# Shaping a nanobody against archaeal prefoldin subunit beta

The starting design was a 124-residue nanobody that lay across the helices of archaeal prefoldin subunit beta and reached its N-terminal loop. All structures and outcomes here are predictions, with no affinity measurement behind them.

Target sequence: MTINLDGLSEAQKNKILNLQNLQQSYDIINAQKNQTESLLRETEFVIEELEKINPDDTVYKSIGGILIKSEKNKLLDEKKSLKVTLEMRKKTLDQKKTRLENQVKTLSNSIQTDLQNKTG

Starting nanobody: QVQLQESGGGLVQPGGSLRLSCAASGFSFHIYAMSWVRQAPEKGLEWVSTISDYGDTTYYKDSVKGRFTVSRDNAKNTLYLQMNSLKPEDAAQYYCARVGFINRGGLKITLGLRGQGTQVTVSS

Residues are numbered sequentially along each chain, not by an antibody scheme. In the binder's CDR1, Ser28, His30, Ile31 and Tyr32 gathered around target Gln23, Tyr26 and Asp27. CDR2 faced target Lys105, Ser108 and Gln112. From CDR3, Phe101 and Leu107 covered a hydrophobic patch around target Leu5 and Ile16, while the loop's backbone paired with the target's N-terminus. Each mutant was built on the best design so far, called the template, and compared with it.

## 1. Y59W

Y59W gave a far lower predicted affinity than the starting template. Binder Tyr59, in CDR2, had only grazed target Gln116, and the mutant could not be placed reliably. The larger indole may have been hard to accommodate, but so faint a contact explained little.

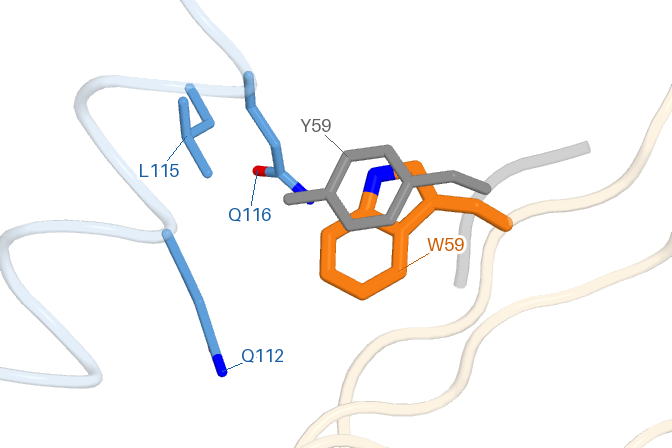
Y59W beside target Gln112, Leu115 and Gln116, with the old side chain gray, the new one orange and target residues blue. In every panel, a dashed line is a polar contact in that particular model; a bond that most other predictions lack is treated as absent in the text.

## 2. H30T/G100V

With H30T/G100V, predicted affinity was lower. Binder His30 had rested against target Tyr26, and binder Gly100 had brushed target Gln20. No dependable complex emerged. Losing a ring in CDR1 or restricting the CDR3 backbone could each have been responsible.

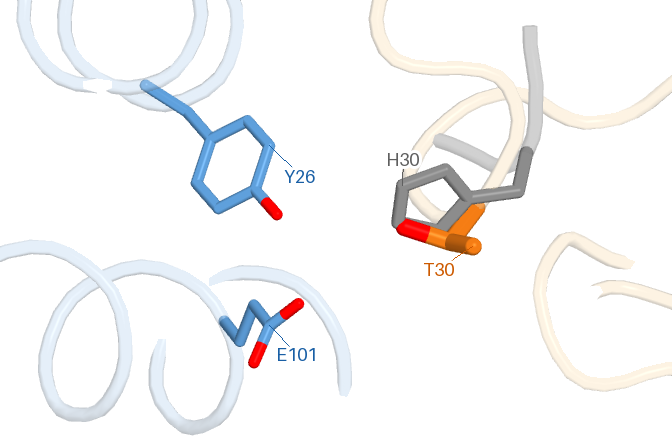
H30T with target Tyr26 and Glu101.

## 3. Y54W/N103T

Predicted affinity was lower for Y54W/N103T. In the template, binder Tyr54 lay against target Lys105 and binder Asn103 against target Leu17. The mutant's placement was uncertain, and the effects of a bulkier ring and a branched threonine could not be separated.

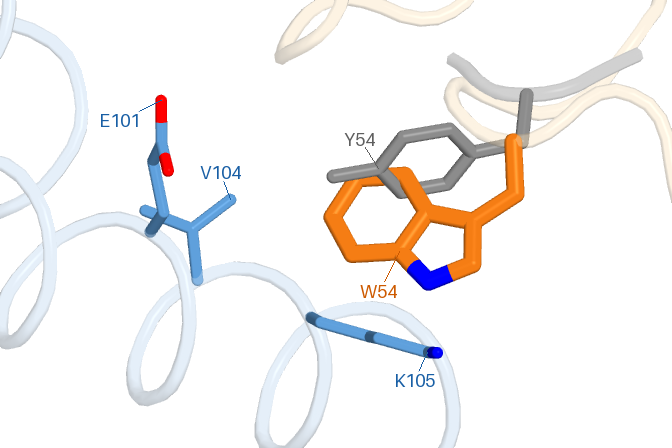
Y54W near target Glu101, Val104 and Lys105.

## 4. D56S/N103R

D56S/N103R had higher predicted affinity and became the template. Binder Ser56 hydrogen-bonded to target Gln112, which the aspartate had hardly reached. At binder position 103, packing against target Leu17 gave way to a salt bridge with target Glu10, an interaction suited to arginine's length and charge.

Elsewhere, binder Trp47 met target Thr2, and binder Asp53 and Tyr54 gained hydrogen bonds to target Gln112 and Glu101, respectively. CDR3 lost its backbone pairing with the target's N-terminus. The gains apparently outweighed this, though neither mutation could be credited alone.

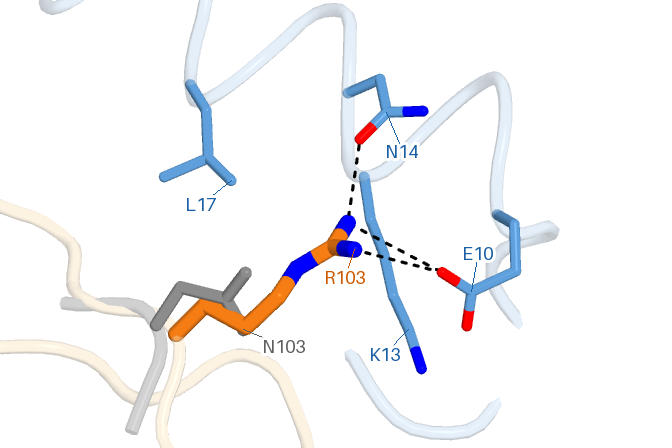
N103R among target Glu10, Lys13, Asn14 and Leu17.

## 5. Y59I/F101V

Y59I/F101V lowered predicted affinity sharply. Binder Tyr59 had only skimmed target Leu115, whereas binder Phe101 had covered target Leu5 and Ile16 and bonded through its backbone to target Gln20. No reliable pose remained. Valine may have been too short for that patch, although the loss of tyrosine could also have mattered.

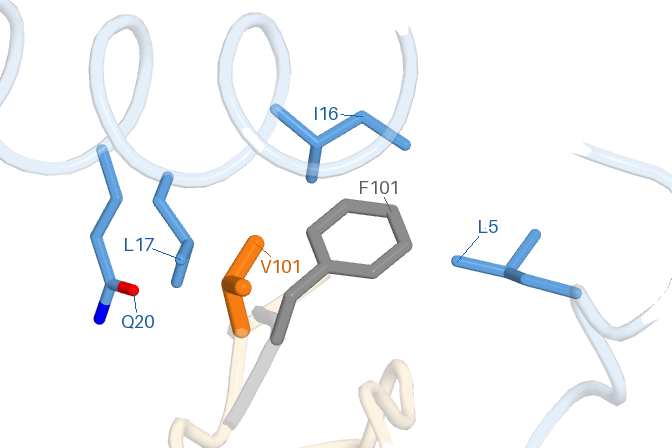
F101V with target Leu5, Ile16, Leu17 and Gln20.

## 6. H30S/Y54F

The mutant H30S/Y54F came out lower in predicted affinity. Binder His30 and Tyr54 had both hydrogen-bonded to target Glu101, and neither replacement did. Ser30 scarcely reached target Tyr26, while Phe54 packed against target Glu101 and Lys105. Binder Asp53 and Ser56 also lost their bonds to target Gln112. Renewed CDR3 contacts with the target's N-terminus seemingly did not compensate.

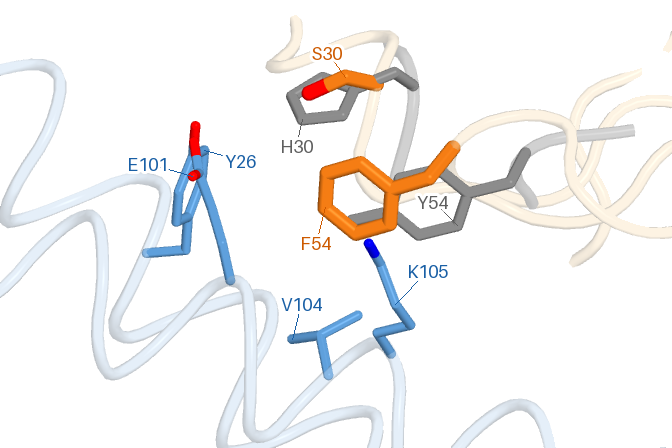
H30S and Y54F beside target Tyr26, Glu101, Val104 and Lys105.

## 7. L107P

Predicted affinity was far lower after L107P. Binder Leu107 had nestled among target Leu5, Lys13, Ile16 and Leu17, and the mutant had no trustworthy pose. Proline reaches less far, lacks a backbone NH and constrains the chain, so it probably disturbed both packing and loop shape.

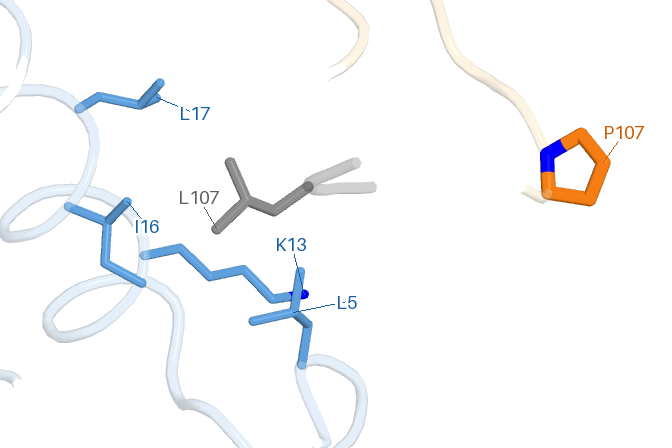
L107P laid onto the template's pose, with target Leu5, Lys13, Ile16 and Leu17.

## 8. H30Y/Y32L

For H30Y/Y32L, predicted affinity was much lower, and the binding arrangement was unresolved. Binder His30 had engaged target Tyr26 and Glu101. Binder Tyr32 had lain against target Gln23 and Asp27, hydrogen-bonding to the latter. Leucine offers neither ring nor hydroxyl, a plausible cost, but it was not tested alone.

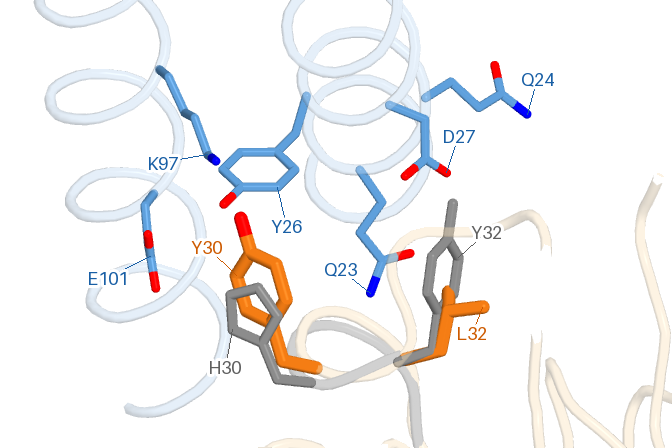
H30Y and Y32L laid onto the template's pose, near target Gln23, Tyr26, Asp27 and Glu101.

## 9. L111F

L111F brought higher predicted affinity and was carried forward with D56S/N103R. In this comparison, neither leucine nor phenylalanine at binder position 111 touched the target consistently, so the contacts did not explain the gain.

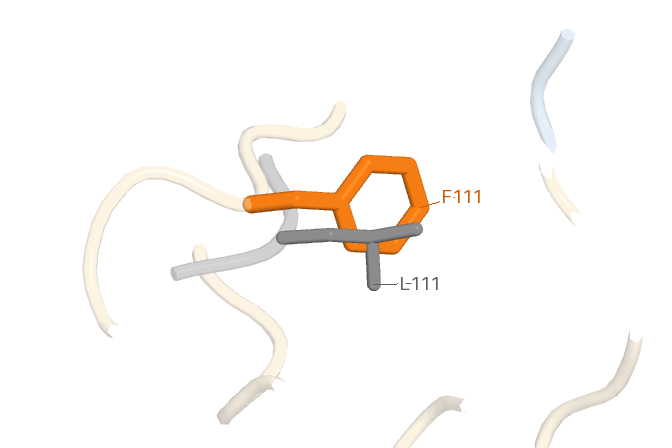
L111F, with no target residue close enough to be drawn.

## 10. S28R

S28R left predicted affinity far lower. Binder Ser28 had sat against target Tyr26 and hydrogen-bonded to target Asp27 through both backbone and side chain. The mutant could not be positioned with confidence. Although arginine can pair with aspartate, this close-fitting site probably lacked room for it.

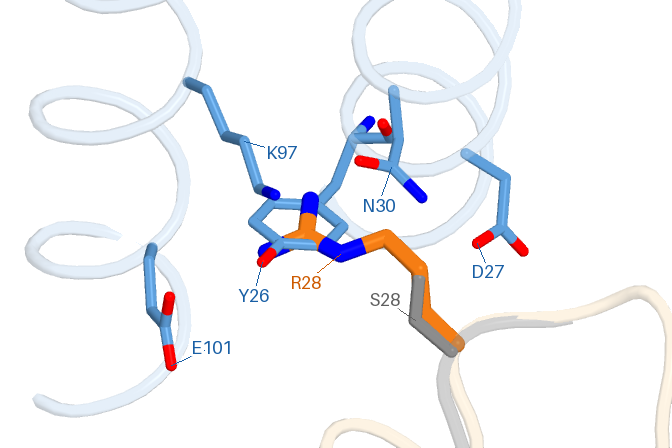
S28R laid onto the template's pose, near target Tyr26, Asp27 and Asn30.

## 11. H30I/F101M

A much lower predicted affinity followed H30I/F101M. The mutations removed the binder's His30 ring from target Tyr26 and Glu101, and its Phe101 ring from target Leu5 and Ile16. No convincing complex was obtained. Hydrophobicity alone was apparently insufficient at one or both sites.

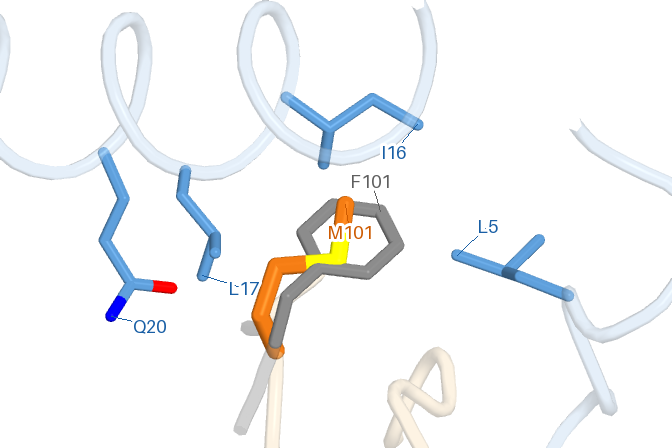
F101M beside target Leu5, Ile16, Leu17 and Gln20.

## 12. H30F/S52G

H30F/S52G left predicted affinity about the same, and the template stayed. Binder Phe30 kept the packing against target Tyr26 and leaned on target Glu101 in place of bonding to it. Binder Gly52 gave up serine's hydrogen bond and packing with target Gln112, and binder Tyr54 lost its bond to target Glu101. Those bonds thus seemed dispensable here, perhaps because ring packing compensated.

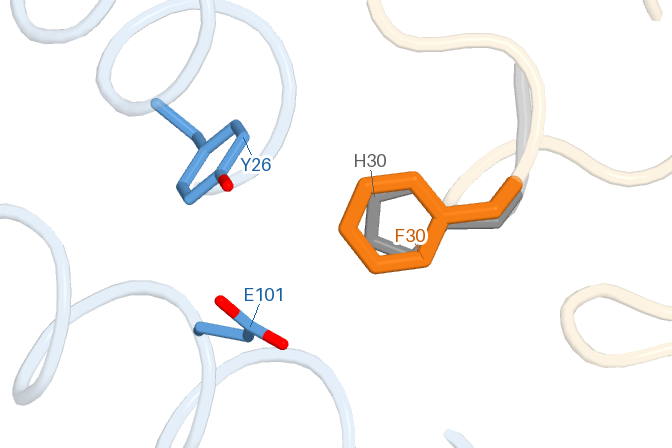
H30F next to target Tyr26 and Glu101.

## 13. I31V/S56T

Predicted affinity was lower with I31V/S56T. Binder Val31 retained isoleucine's contacts with target Gln23, Tyr26 and Val104, and binder Thr56 still bonded to target Gln112, so direct contacts explained little. The cost may have been indirect: binder Asp53 lost its bond to target Gln112 and binder Arg103 its packing against target Leu17, although binder His30 gained a bond to target Tyr26.

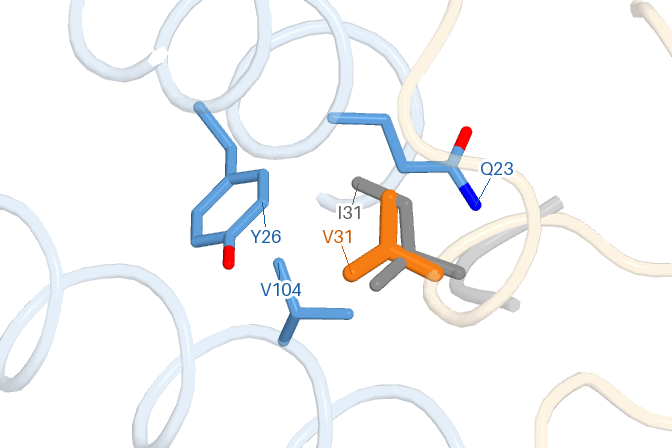
I31V with target Gln23, Tyr26 and Val104.

## 14. D53M/Y54F

With D53M/Y54F, predicted affinity was essentially unchanged, and neither mutation was kept. Binder position 53 exchanged hydrogen bonds to target Ser108 and Gln112 for packing against target Leu19, Val104 and Ser108. Binder Phe54 stayed on target Lys105 but lacked the hydroxyl to bond with target Glu101. A gain and a loss may have cancelled.

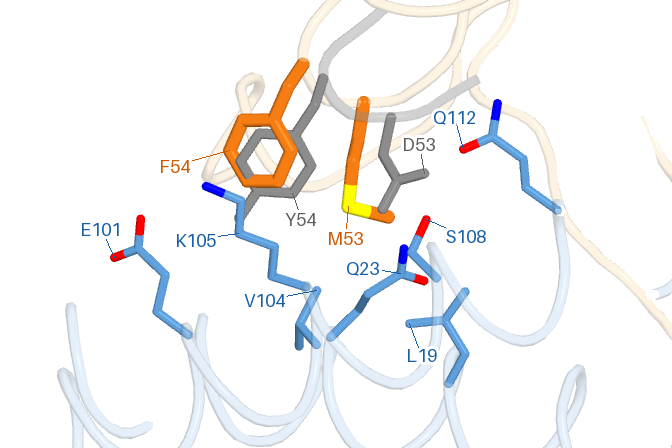
D53M and Y54F near target Leu19, Glu101, Val104, Lys105 and Ser108.

## 15. D53L/S56K

Predicted affinity was higher for D53L/S56K, which became the template. Binder Leu53 traded aspartate's hydrogen bonds for packing against target Leu19 and Ser108. Binder Lys56 lost serine's bond to target Gln112 and merely brushed target Asn109, while binder Tyr54 added packing against target Glu101. A nonpolar partner plausibly suited target Leu19, but the mutations were not separated, and both made CDR2 more positive.

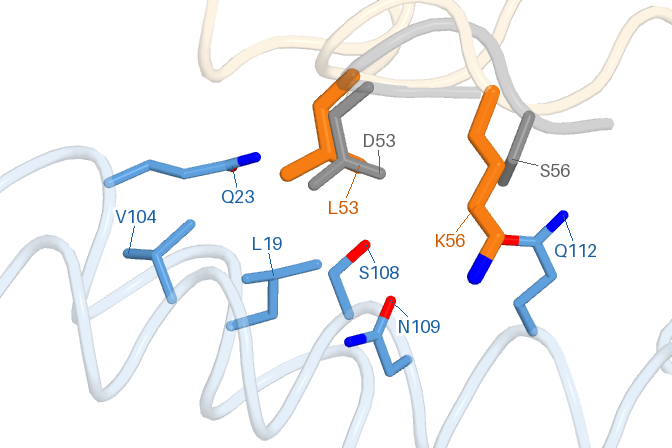
D53L and S56K beside target Leu19, Ser108, Asn109 and Gln112.

## 16. G100D

G100D made little difference to predicted affinity and was not retained. Like glycine, binder Asp100 only grazed target Gln20. Contacts shifted elsewhere: binder Leu107 regained its backbone bond with target Leu5, for example, while binder Arg103 lost a bond to target Asn14. Glycine was evidently not essential here.

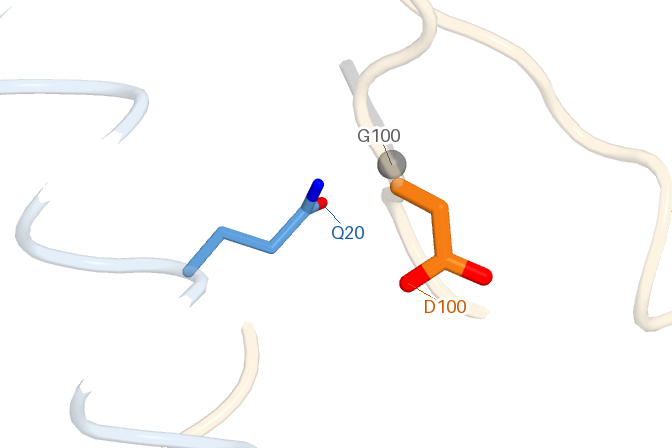
G100D next to target Gln20.

## 17. I31V/R103N

I31V/R103N lowered predicted affinity. Binder Val31 kept its backbone bond to target Gln23 but no longer packed against it. Back at its starting asparagine, binder position 103 lost the salt bridge to target Glu10 and the hydrogen bond to target Asn14, and hardly reached target Leu17. Either mutation could have contributed, since both mutants containing I31V fell behind their templates.

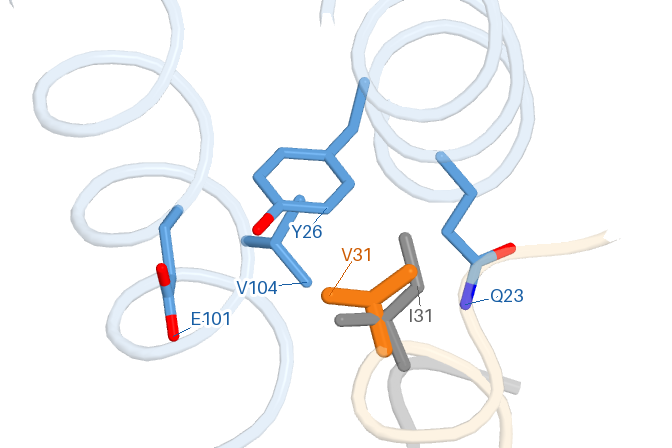
I31V among target Gln23, Tyr26, Glu101 and Val104.

## 18. I109R

Predicted affinity held roughly level with I109R, so the template stood. Binder Ile109 had packed against target Met1, Ile3 and Leu5, whereas arginine only skirted target Thr2 and Leu5. That packing apparently contributed little overall.

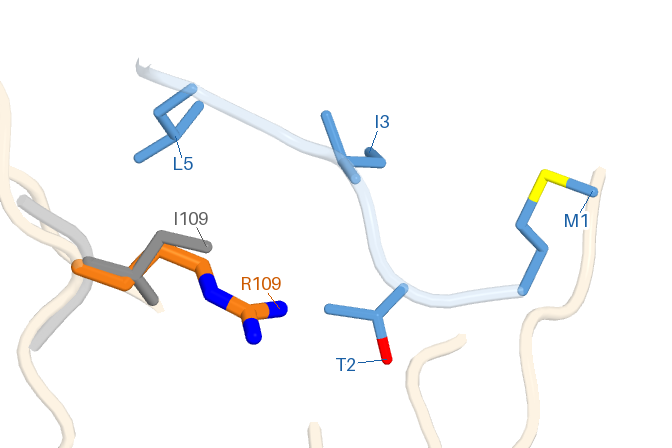
I109R with target Met1, Thr2, Ile3 and Leu5.

## The final design and the target's preferences

Mutant 15 was the best overall. It carried D53L/D56K/N103R/L111F relative to the start, and its predicted affinity was far higher, with a confidently modelled interface. In this complex, binder Phe111 did rest against target Met1.

Final nanobody: QVQLQESGGGLVQPGGSLRLSCAASGFSFHIYAMSWVRQAPEKGLEWVSTISLYGKTTYYKDSVKGRFTVSRDNAKNTLYLQMNSLKPEDAAQYYCARVGFIRRGGLKITFGLRGQGTQVTVSS

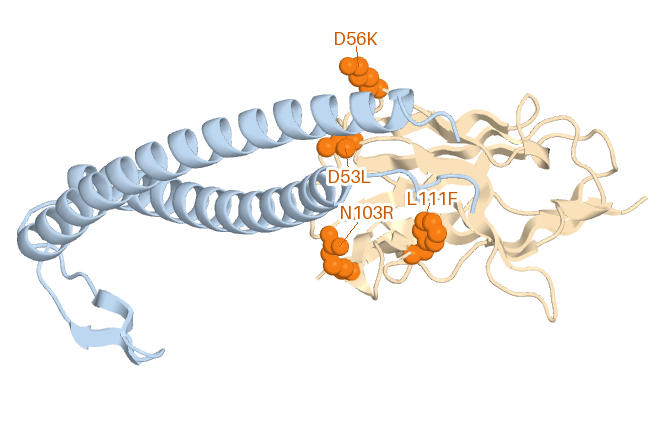
The whole final complex, with the target pale blue, the binder pale orange and side chains that differ from the start as orange spheres.

The predictions favored a binder anchored at both CDR1 and CDR3. In CDR1, that meant a small polar Ser28 beside target Asp27, a ring such as histidine or phenylalanine at position 30 against target Tyr26, and probably Ile31 and Tyr32 around target Gln23. In CDR3, it meant bulky hydrophobic Leu107 and probably aromatic Phe101 over target Leu5 and Ile16. Of these positions, only 28 and 107 were tested singly.

Around these anchors, paired mutations favored a long, positive Arg103 reaching target Glu10, a nonpolar Leu53 against target Leu19, and Tyr54 against target Glu101 and Lys105. Binder Phe111 was preferred to leucine for unclear reasons, while binder positions 100 and 109 tolerated a charge.

The predictions argued most directly against arginine at binder position 28, proline at 107 and tryptophan at 59, and more tentatively against removing the rings at 30, 32 and 101.